# Reading a Nanobody Interface on a Bacillus Condensing Enzyme

## The target and its site

The target was 3-oxoacyl-ACP synthase from Bacillus, possibly only one domain of it. Enzymes of this family carry out the carbon-chain-extending step of fatty acid synthesis.

Target sequence: MIQEQTKIPRPILTQDAKERIENKLLISYLGEEEVLLTYYKDGYLYKNYITVADINPLNKTITCTDVVFHNQRMFKFGDVVEVE

The binder was a nanobody, a single antibody domain that contacts its target mainly through three loops, CDR1, CDR2 and CDR3. Residues in both chains are numbered sequentially.

Starting nanobody: QVQLQESGGGLVEAGGSLRLSCLGSGLSISTYVLGWFRQAPGKEREFVASIASSDSYPNYADSVKGRFTISRDNAKNTVYLQMSSLKPEDTAVYYCAGVDTDGQKVWGQGTQVTVSS

The predicted pose of the binder on its target:
């Protein structure tokens, strides 16, 4: 089966979705709970299981630890599309 | 400096109700996401409920959905957890928690809830 990979525009989130995402990121940070992070990069959506290790409100970023590889990655709030 | 203080815990029979309060001081709670966590003896701390900065979008752990309600009263700088249909497995120390404007975690000291059968 040929896997179709078509670029998409950056998703526009409702205010409800933004507040839900903020809530779940803070729960992960406060509770050290694993979440499935969906983020947008260069036309595609990606998903990773992570824990939130730090929140920087000034820079509007989060630092996450990947659950599988244990490396840290930084994400902008504006690139986060969903948290499960 | 933000400080959180829980109250309202106690002993209650199964099926009963309690209302927990979380009083904020040092900063208004209207600008922070606040939540409740609980820890039973010998278990890891678990998420119970949270409420977004706008109080429009509460979130609940599956184990408490339909039984617990989180709300806030910004005039009193207080977040509430209304607990109903309590079960022995709800027995735990309940903690109020949030994140300040510097990104730092803020935790209360906890209030004990004990549900007897």
């Amino acid at each position: 089966m040929i896997q179709e990979q078509t670029k998409i525009p950056r998703p526009i989130l409702t205010q409800d979705a933004k507040e839900r995402i903020e809530n779940k990121l803070l729960i992960s940070y406060l509770g050290e709970e694993e979440v499935l992070l969906t983020y947008y990069k260069d036309g595609y959506l990606y998903k990773n299981y992570i824990t939130v290790a730090d929140i920087n409100p000034l820079n509007k970023t989060i630092t996450c630890t990947d659950v599988v590889f244990h490396n840290q990655r930084m994400f902008k709030f504006g690139d986060v599309v969903e948290v499960e | 400096q933000v400080q959180l203080q829980e109250s309202g815990g106690g002993l209650v029979e199964a099926g009963g109700s309690l209302r927990l309060s979380c009083l904020g001081s040092g900063l208004s709670i209207s600008t922070y996401v606040l939540g409740w966590f609980r820890q039973a003896p010998g278990k890891e701390r678990e998420f119970v409920a949270s409420i977004a900065s706008s109080d429009s979008y509460p979130n609940y752990a599956d184990s408490v959905k339909g039984r617990f309600t989180i709300s806030r009263d910004n005039a009193k700088n207080t977040v509430y957890l209304q607990m109903s249909s309590l079960k022995p497995e709800d027995t735990a120390v309940y903690y109020c928690a949030g994140v300040d404007t510097d990104g730092q975690k803020v935790w209360g000291q906890g209030t004990q809830v004990t549900v007897s059968s």

The site lay mostly on helical residues of the target, from E19 to G31, with E33 and P57 contributing from loops. It offered two kinds of surface. E19 and E22 carried negative charge, with polar N23 nearby, whereas L26, I27, Y29 and L30 were largely hydrophobic. In the starting model, the binder's CDR2 faced mainly the first group and its CDR3 mainly the second, while V33 in CDR1 touched both E22 and L26.

No laboratory measurement stands behind what follows: the structures were computed, and each effect was judged from how a structure prediction model scored the interface. Each mutant was built on the best design so far, called the reference.

## E19, L30 and the backbone of Y29

The first mutant combined V33I, S54D and T101L. In the reference, V33 packed against E22 and L26 of the target, S54 hydrogen-bonded to E19, and T101 in CDR3 made only slight contact with P57. According to the prediction, the three mutations together made the binder much worse at holding the target, and the reference was kept. The model settled on no reliable placement, so no new contacts could be read. One likely contributor was S54D, which set a negative charge where the partner, E19, was already negative.

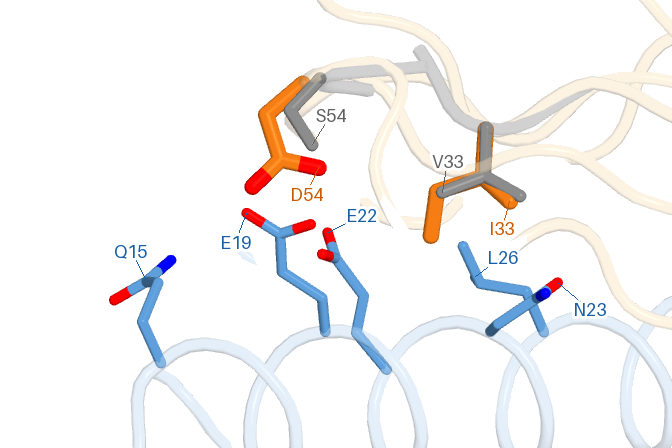
Close-up of V33I and S54D laid onto the earlier design's pose, with the old side chains in gray, the new ones in orange and target residues Q15, E19, E22, N23 and L26 in blue. Throughout, dashed lines are the polar contacts of just the one model drawn; the discussion ignores those that don't recur across predictions.

The next mutant carried A97F alone. A97, in CDR3, was a small residue resting against L30 of the target. With A97F in place, the target was predicted to be engaged far worse than by the reference, which therefore stood. The modelled complex was too uncertain to show what F97 touched. Phenylalanine is much larger than alanine, and the space beside L30 was probably too small for it.

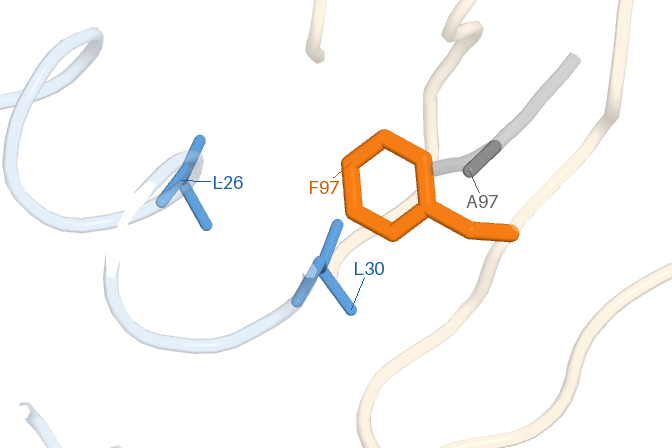
Close-up of A97F, with target residues L26 and L30.

S50Q and K105F were then tried together. S50, in CDR2, hydrogen-bonded to N23 and packed on I27; the side chain of K105, in CDR3, hydrogen-bonded to the backbone of Y29 and lay against Y29 and L30. Following S50Q and K105F, binding to the target was predicted to be greatly reduced, and neither mutation was carried forward. Again no trustworthy arrangement emerged. Phenylalanine could still offer hydrophobic contact, but its side chain cannot form lysine's hydrogen bond, which may be part of the explanation.

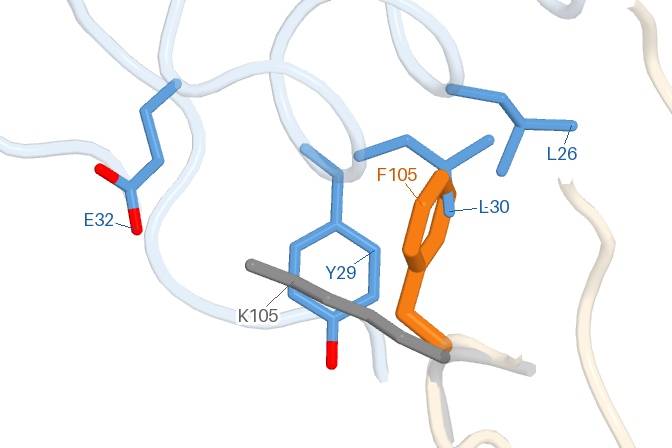
Close-up of K105F laid onto the earlier design's pose, with target residues L26, Y29, L30 and E32.

Another mutant paired A52D with V99W. A52, in CDR2, lay at the margin of E19 and N23, while V99, in CDR3, packed against L26, Y29 and L30. The model suggested that A52D and V99W left affinity for the target much lower than before, so the reference remained unchanged. The new side chains could not be placed with confidence. The aspartate would have brought negative charge close to E19, a plausible source of repulsion, although the bulky tryptophan may have mattered as much.

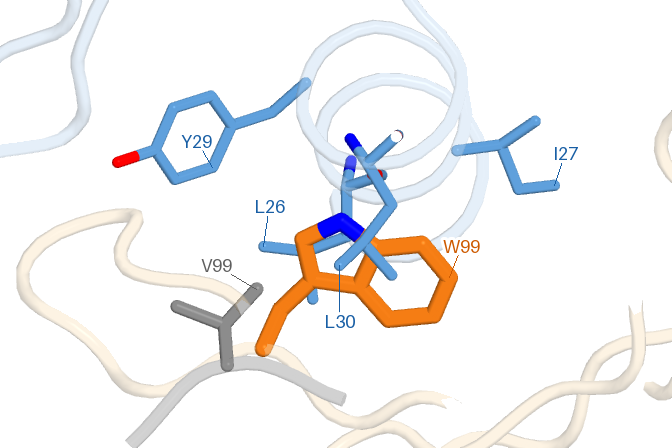
Close-up of V99W laid onto the earlier design's pose, with target residues L26, I27, Y29 and L30.

N59E, A97W and G103M came next as a set. N59, in CDR2, made marginal contact with N23, K24 and I27; A97 packed on L30; and G103, in CDR3, hydrogen-bonded to Y29 through its own backbone. Relative to the reference, the triple mutant was predicted to bind far worse, and it was set aside. Its modelled pose was not dependable enough to interpret. A97W again put a large aromatic ring in alanine's place, which fits the result for A97F, but the other two mutations may have contributed.

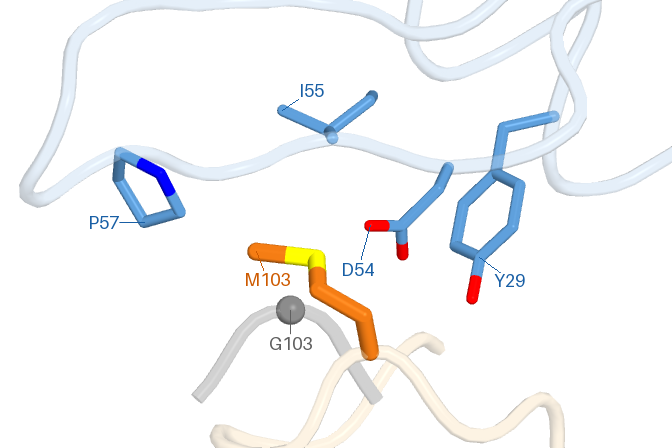
Close-up of G103M, with target residues Y29, D54, I55 and P57.

## The middle of CDR2 and its neighbors

I51P was tested by itself. I51 sat in CDR2 and made only slight contact with N23 of the target. Grafting I51P onto the reference was predicted to loosen its grip on the target, a plain loss though not one of the largest, and I51 was retained. The model gave no clear view of the altered interface. So slight a contact hardly accounts for the loss; proline's rigid ring may instead have disturbed the shape of the loop.

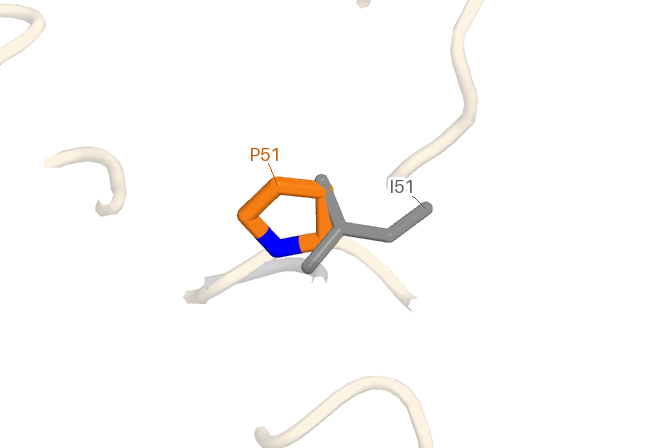
Close-up of I51P laid onto the earlier design's pose, with no target residue close enough to be drawn.

V33T, I51A and N59P were then combined. V33 packed on E22 and L26, I51 lightly touched N23, and N59 lay at the edge of N23, K24 and I27. According to the prediction, this combination made the binder worse at holding the target, and the reference was left as it was. No firm contacts could be assigned to the new residues. Threonine is more polar than valine and probably suited the contact with L26 less well, but the effects of the three mutations cannot be separated.

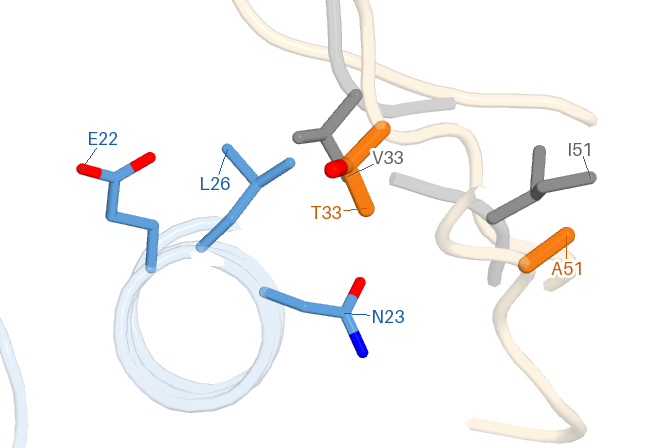
Close-up of V33T and I51A, with target residues E22, N23 and L26.

## CDR3 near P57

T101R was made alone. T101 had only grazed P57 of the target. With T101R in place, the target was predicted to be engaged better than by the reference, and this mutant became the new reference. R101 now packed against E22, V33 added contact with I27, and F47, a framework residue, gained contact with E33. The backbone hydrogen bond from G103 to Y29 disappeared. The likely benefit was the placing of a positive charge beside a negative one.

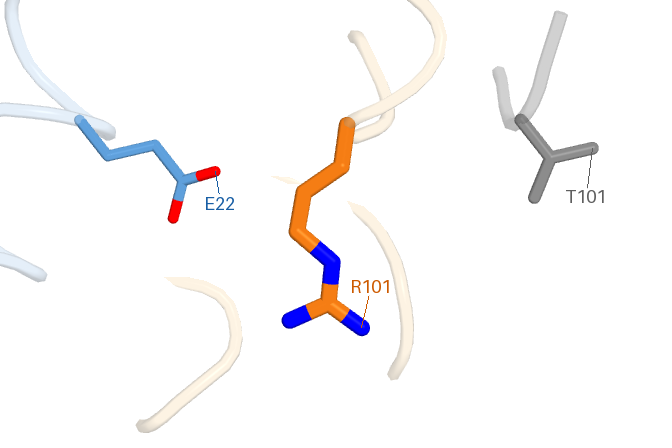
Close-up of T101R, with the old binder laid onto the new pose, showing target residue E22.

## Small changes at A52, V33 and D100

A52S was added to this reference. A52 now packed on N23 of the target. Following A52S, binding to the target was predicted to be greatly reduced, so alanine stayed. S52 did form a hydrogen bond to E19, and backbone hydrogen bonds appeared from Y57 to N23 and from G103 to Y29. In exchange, the contacts of V33 with I27, F47 with E33 and R101 with E22 were all lost. The gains in hydrogen bonding apparently did not repay those losses.

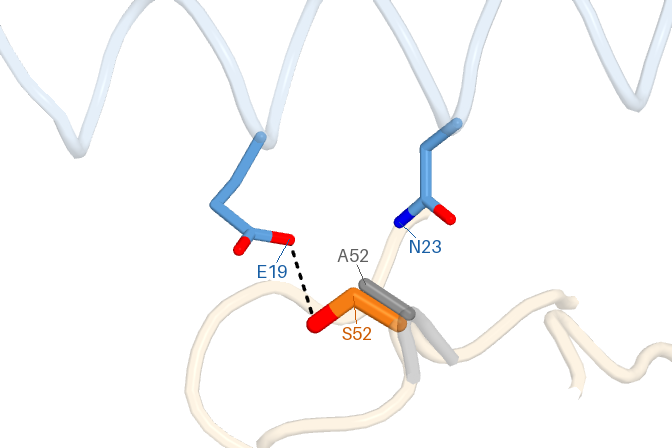
Close-up of A52S, with the old binder laid onto the new pose, showing target residues E19 and N23.

V33I and D100T were introduced together. V33 packed on N23, L26 and I27, and D100, in CDR3, slightly touched L26. The model suggested that V33I and D100T left affinity for the target lower than before, and they were not kept. I33 packed on E22 and L26, while T100 only brushed P57. The same two backbone hydrogen bonds appeared as with A52S, but F47 lost its contacts with E33, and R101 no longer packed on E22. Losing arginine's favorable position near an acid probably hurt; which mutation caused the shift is unknown.

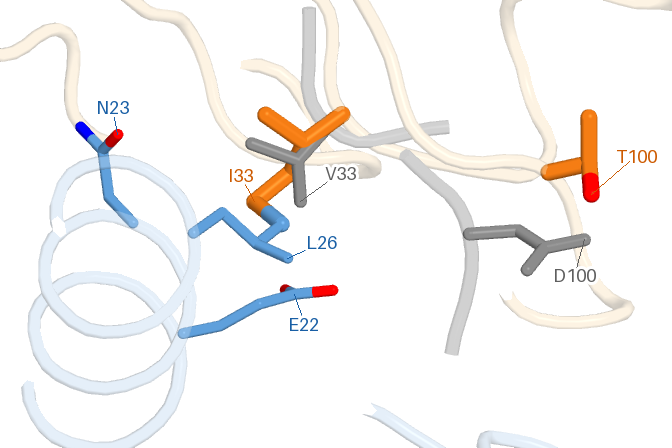
Close-up of V33I and D100T, with the old binder laid onto the new pose, showing target residues E22, N23 and L26.

## CDR2 opposite E22, CDR3 opposite L26

L34M, S53R and V99I formed the next mutant. L34, in CDR1, made no steady contact with the target; S53, in CDR2, slightly touched N23; and V99 packed on L26, Y29 and L30. Relative to the reference, the triple mutant was predicted to bind better, and it took over as the reference. R53 formed a salt bridge with E22. I99 kept the same three partners as valine, and M34 still made no steady contact. The new pairing of opposite charges is the likeliest source of the gain, though the three mutations were not tested apart.

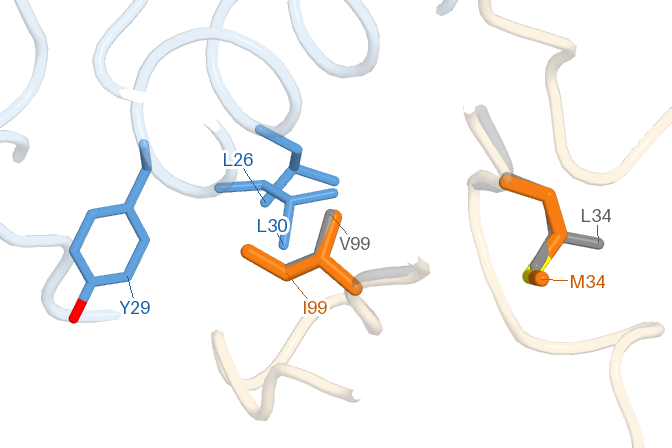
Close-up of V99I and L34M, with target residues L26, Y29 and L30.

R53N, S54H and I99W were then tried at once. R53 held its salt bridge with E22, S54 its hydrogen bond to E19, and I99 its packing on L26, Y29 and L30. Grafting the three onto the reference was predicted to loosen its grip on the target severely, and all were dropped. The replacements had no well-defined positions in the model. Asparagine carries no charge, so it could not maintain the salt bridge, and this may have been one cause among several.

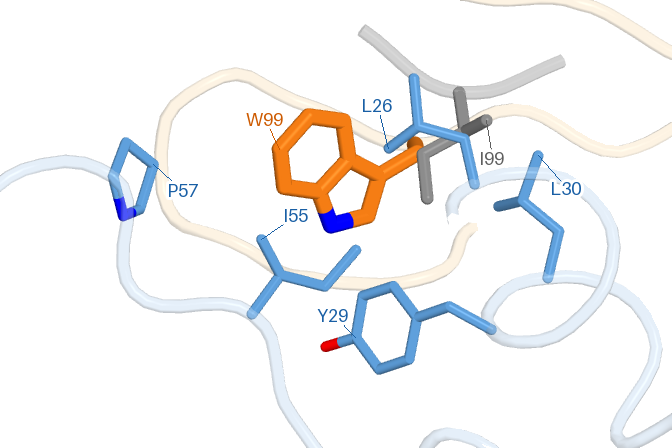
Close-up of I99W, with target residues L26, Y29, L30, I55 and P57.

V33L was combined with R53Q. V33 packed on N23 and I27, and R53 was paired with E22. According to the prediction, V33L and R53Q made the binder much worse at holding the target, leaving the reference in place. The pose was too poorly resolved to list new contacts. Glutamine is polar but uncharged, so the salt bridge would again have been lost; V33L may have added to the damage.

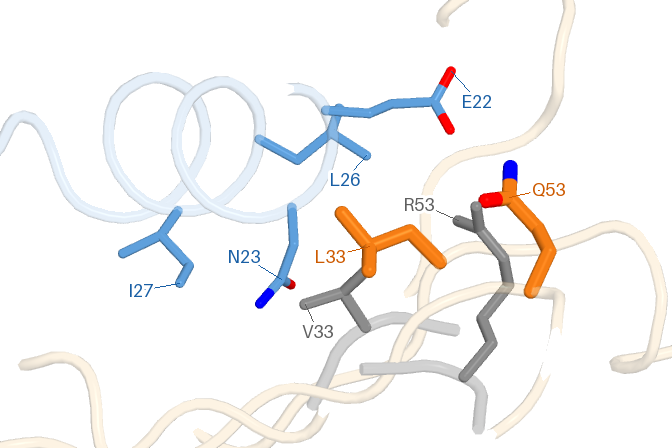
Close-up of V33L and R53Q, with target residues E22, N23, L26 and I27.

## Y57, K105 and the edge of CDR2

Y57W, D100Y and K105V were brought in together. Y57, in CDR2, hydrogen-bonded to D16 and packed on D16, E19 and R20; D100 lay at the margin of L26; and K105 made its side-chain hydrogen bond to the backbone of Y29 while packing on Y29 and L30. With these mutations in place, the target was predicted to be engaged far worse than by the reference, which was retained. The model offered no settled interface. Valine's side chain cannot form a hydrogen bond, so K105V probably cost that link to Y29, but its share of the loss is unknown.

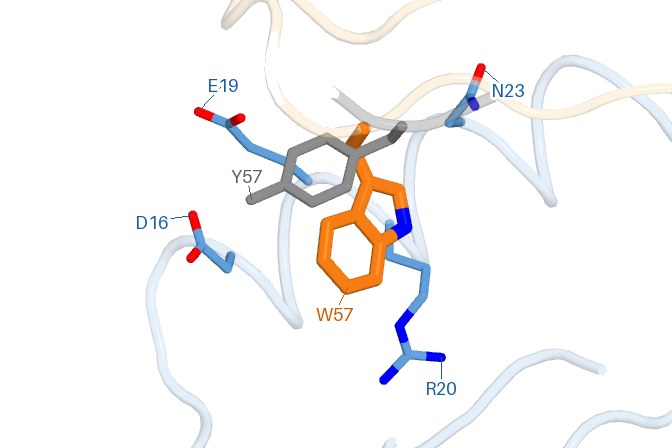
Close-up of Y57W, with target residues D16, E19, R20 and N23.

A52S was made again, now on a reference containing R53, I99 and M34. Here A52 touched E19 and N23 only lightly. Following A52S, binding to the target was predicted to be essentially unaltered, and alanine was kept. S52 just reached N23, and the binder's D55 came close to E19, bringing two negative charges together. The contact changes were small, in keeping with the result.

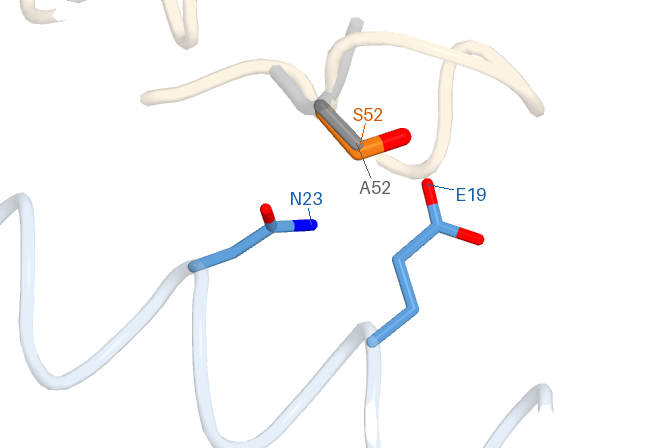
Close-up of A52S, with target residues E19 and N23.

## CDR2 at position 53 and the rim of CDR3

R53G was tested alone. R53 was the partner of E22 in the salt bridge. The model suggested that R53G left affinity for the target much lower than before, and arginine was kept. No new contacts could be defined. Glycine has no side chain with which to reach E22, so the loss of the charged pair is the simplest explanation, and here no other mutation shared the responsibility.

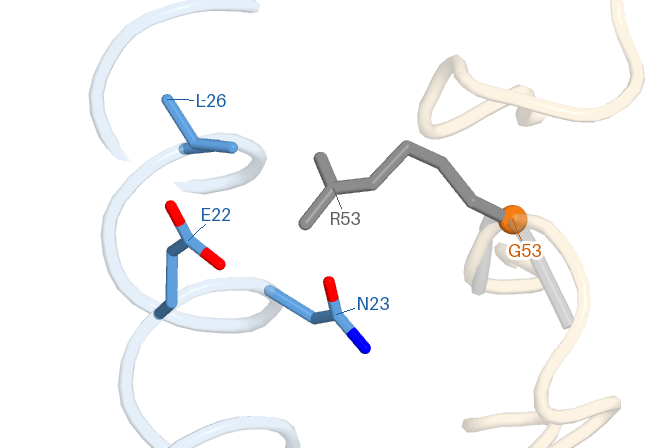
Close-up of R53G laid onto the earlier design's pose, with target residues E22, N23 and L26.

P58T and D100S were then combined. P58, in CDR2, had no steady contact with the target, and D100 only skimmed L26. Relative to the reference, the double mutant was predicted to bind better, and it became the reference. T58 still made no steady contact, and S100 touched L26 as lightly as before. Elsewhere, S50 gained a hydrogen bond to N23, A52 packed on E19, and Y57 packed on N23. The contacts at the mutated positions do not explain these distant gains.

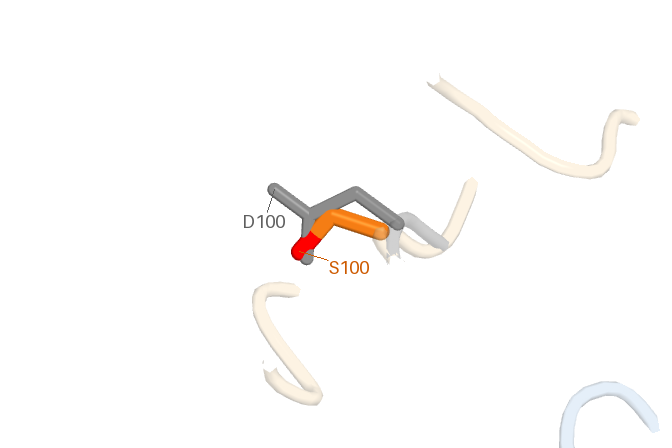
Close-up of D100S, with no target residue close enough to be drawn.

S50M, R53F and S56R were assembled in one mutant. S50 hydrogen-bonded to N23 and packed on I27, R53 was bridged to E22, and S56, also in CDR2, hydrogen-bonded to E19. Grafting the three onto the reference was predicted to loosen its grip on the target severely, and they were rejected. M50 packed on N23 and I27, F53 on N23 and L26, and R56 formed a salt bridge with E19. Yet the contacts of A52 and S54 with E19 and of Y57 with N23 were lost. The new charged pair apparently could not make up for the polar and charged contacts that had gone.

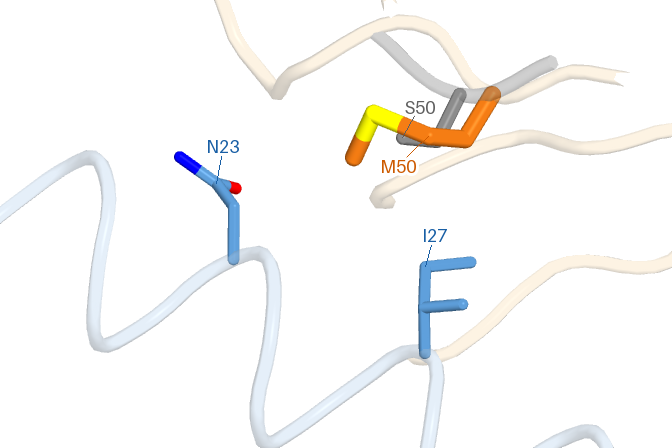
Close-up of S50M, with target residues N23 and I27.

## The selected design

The best design was the reference that carried T101R, L34M, S53R, V99I, P58T and D100S. It was predicted to bind far better than the starting nanobody.

Final sequence: QVQLQESGGGLVEAGGSLRLSCLGSGLSISTYVMGWFRQAPGKEREFVASIARSDSYTNYADSVKGRFTISRDNAKNTVYLQMSSLKPEDTAVYYCAGISRDGQKVWGQGTQVTVSS

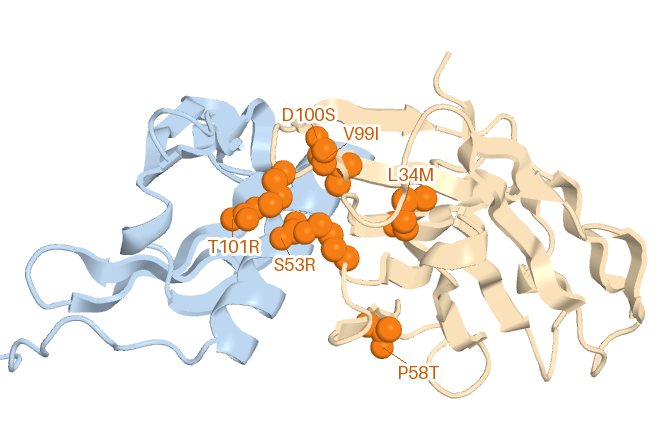
The whole final complex, with the target in pale blue, the binder in pale orange and the side chains that differ from the start as orange spheres.

## What this target wants from a binder

The predictions favor positive charge opposite E22. Arginine at 101 was predicted to help on its own, and in the final model both R53 and R101 formed salt bridges with E22. Replacing R53 with glycine alone was costly in the model, and asparagine, glutamine and phenylalanine there all appeared in losing combinations.

Around E19 and N23, small polar side chains are favored: S54 and S56 hydrogen-bonded to E19, and S50 to N23. Larger or charged replacements at these positions lost, though always in company. Acidic residues near E19 look risky for the same reason of charge, but neither S54D nor A52D was tested alone. Alanine suits position 52; serine there was harmful in one background and neutral in another.

Against L26, Y29 and L30, the predictions favor compact hydrophobic residues. A97 should stay small, since phenylalanine alone was damaging. Valine or isoleucine served at 99, whereas tryptophan lost twice, each time with other mutations. Valine is the safest choice at 33, where isoleucine, leucine and threonine appeared only in losing groups. K105 is best kept for its hydrogen bond to the backbone of Y29, with the caution that its replacements were never isolated. The backbone hydrogen bond from G103 seems dispensable, since it vanished when T101R brought a predicted improvement.

F37, F47 and W107 also contributed contacts but were never varied. Proline at 51 is best avoided. Serine at 100 is acceptable alongside threonine at 58, but the reason remains open. Above all, the predictions suggest that a new contact is worth having only if the existing network survives it.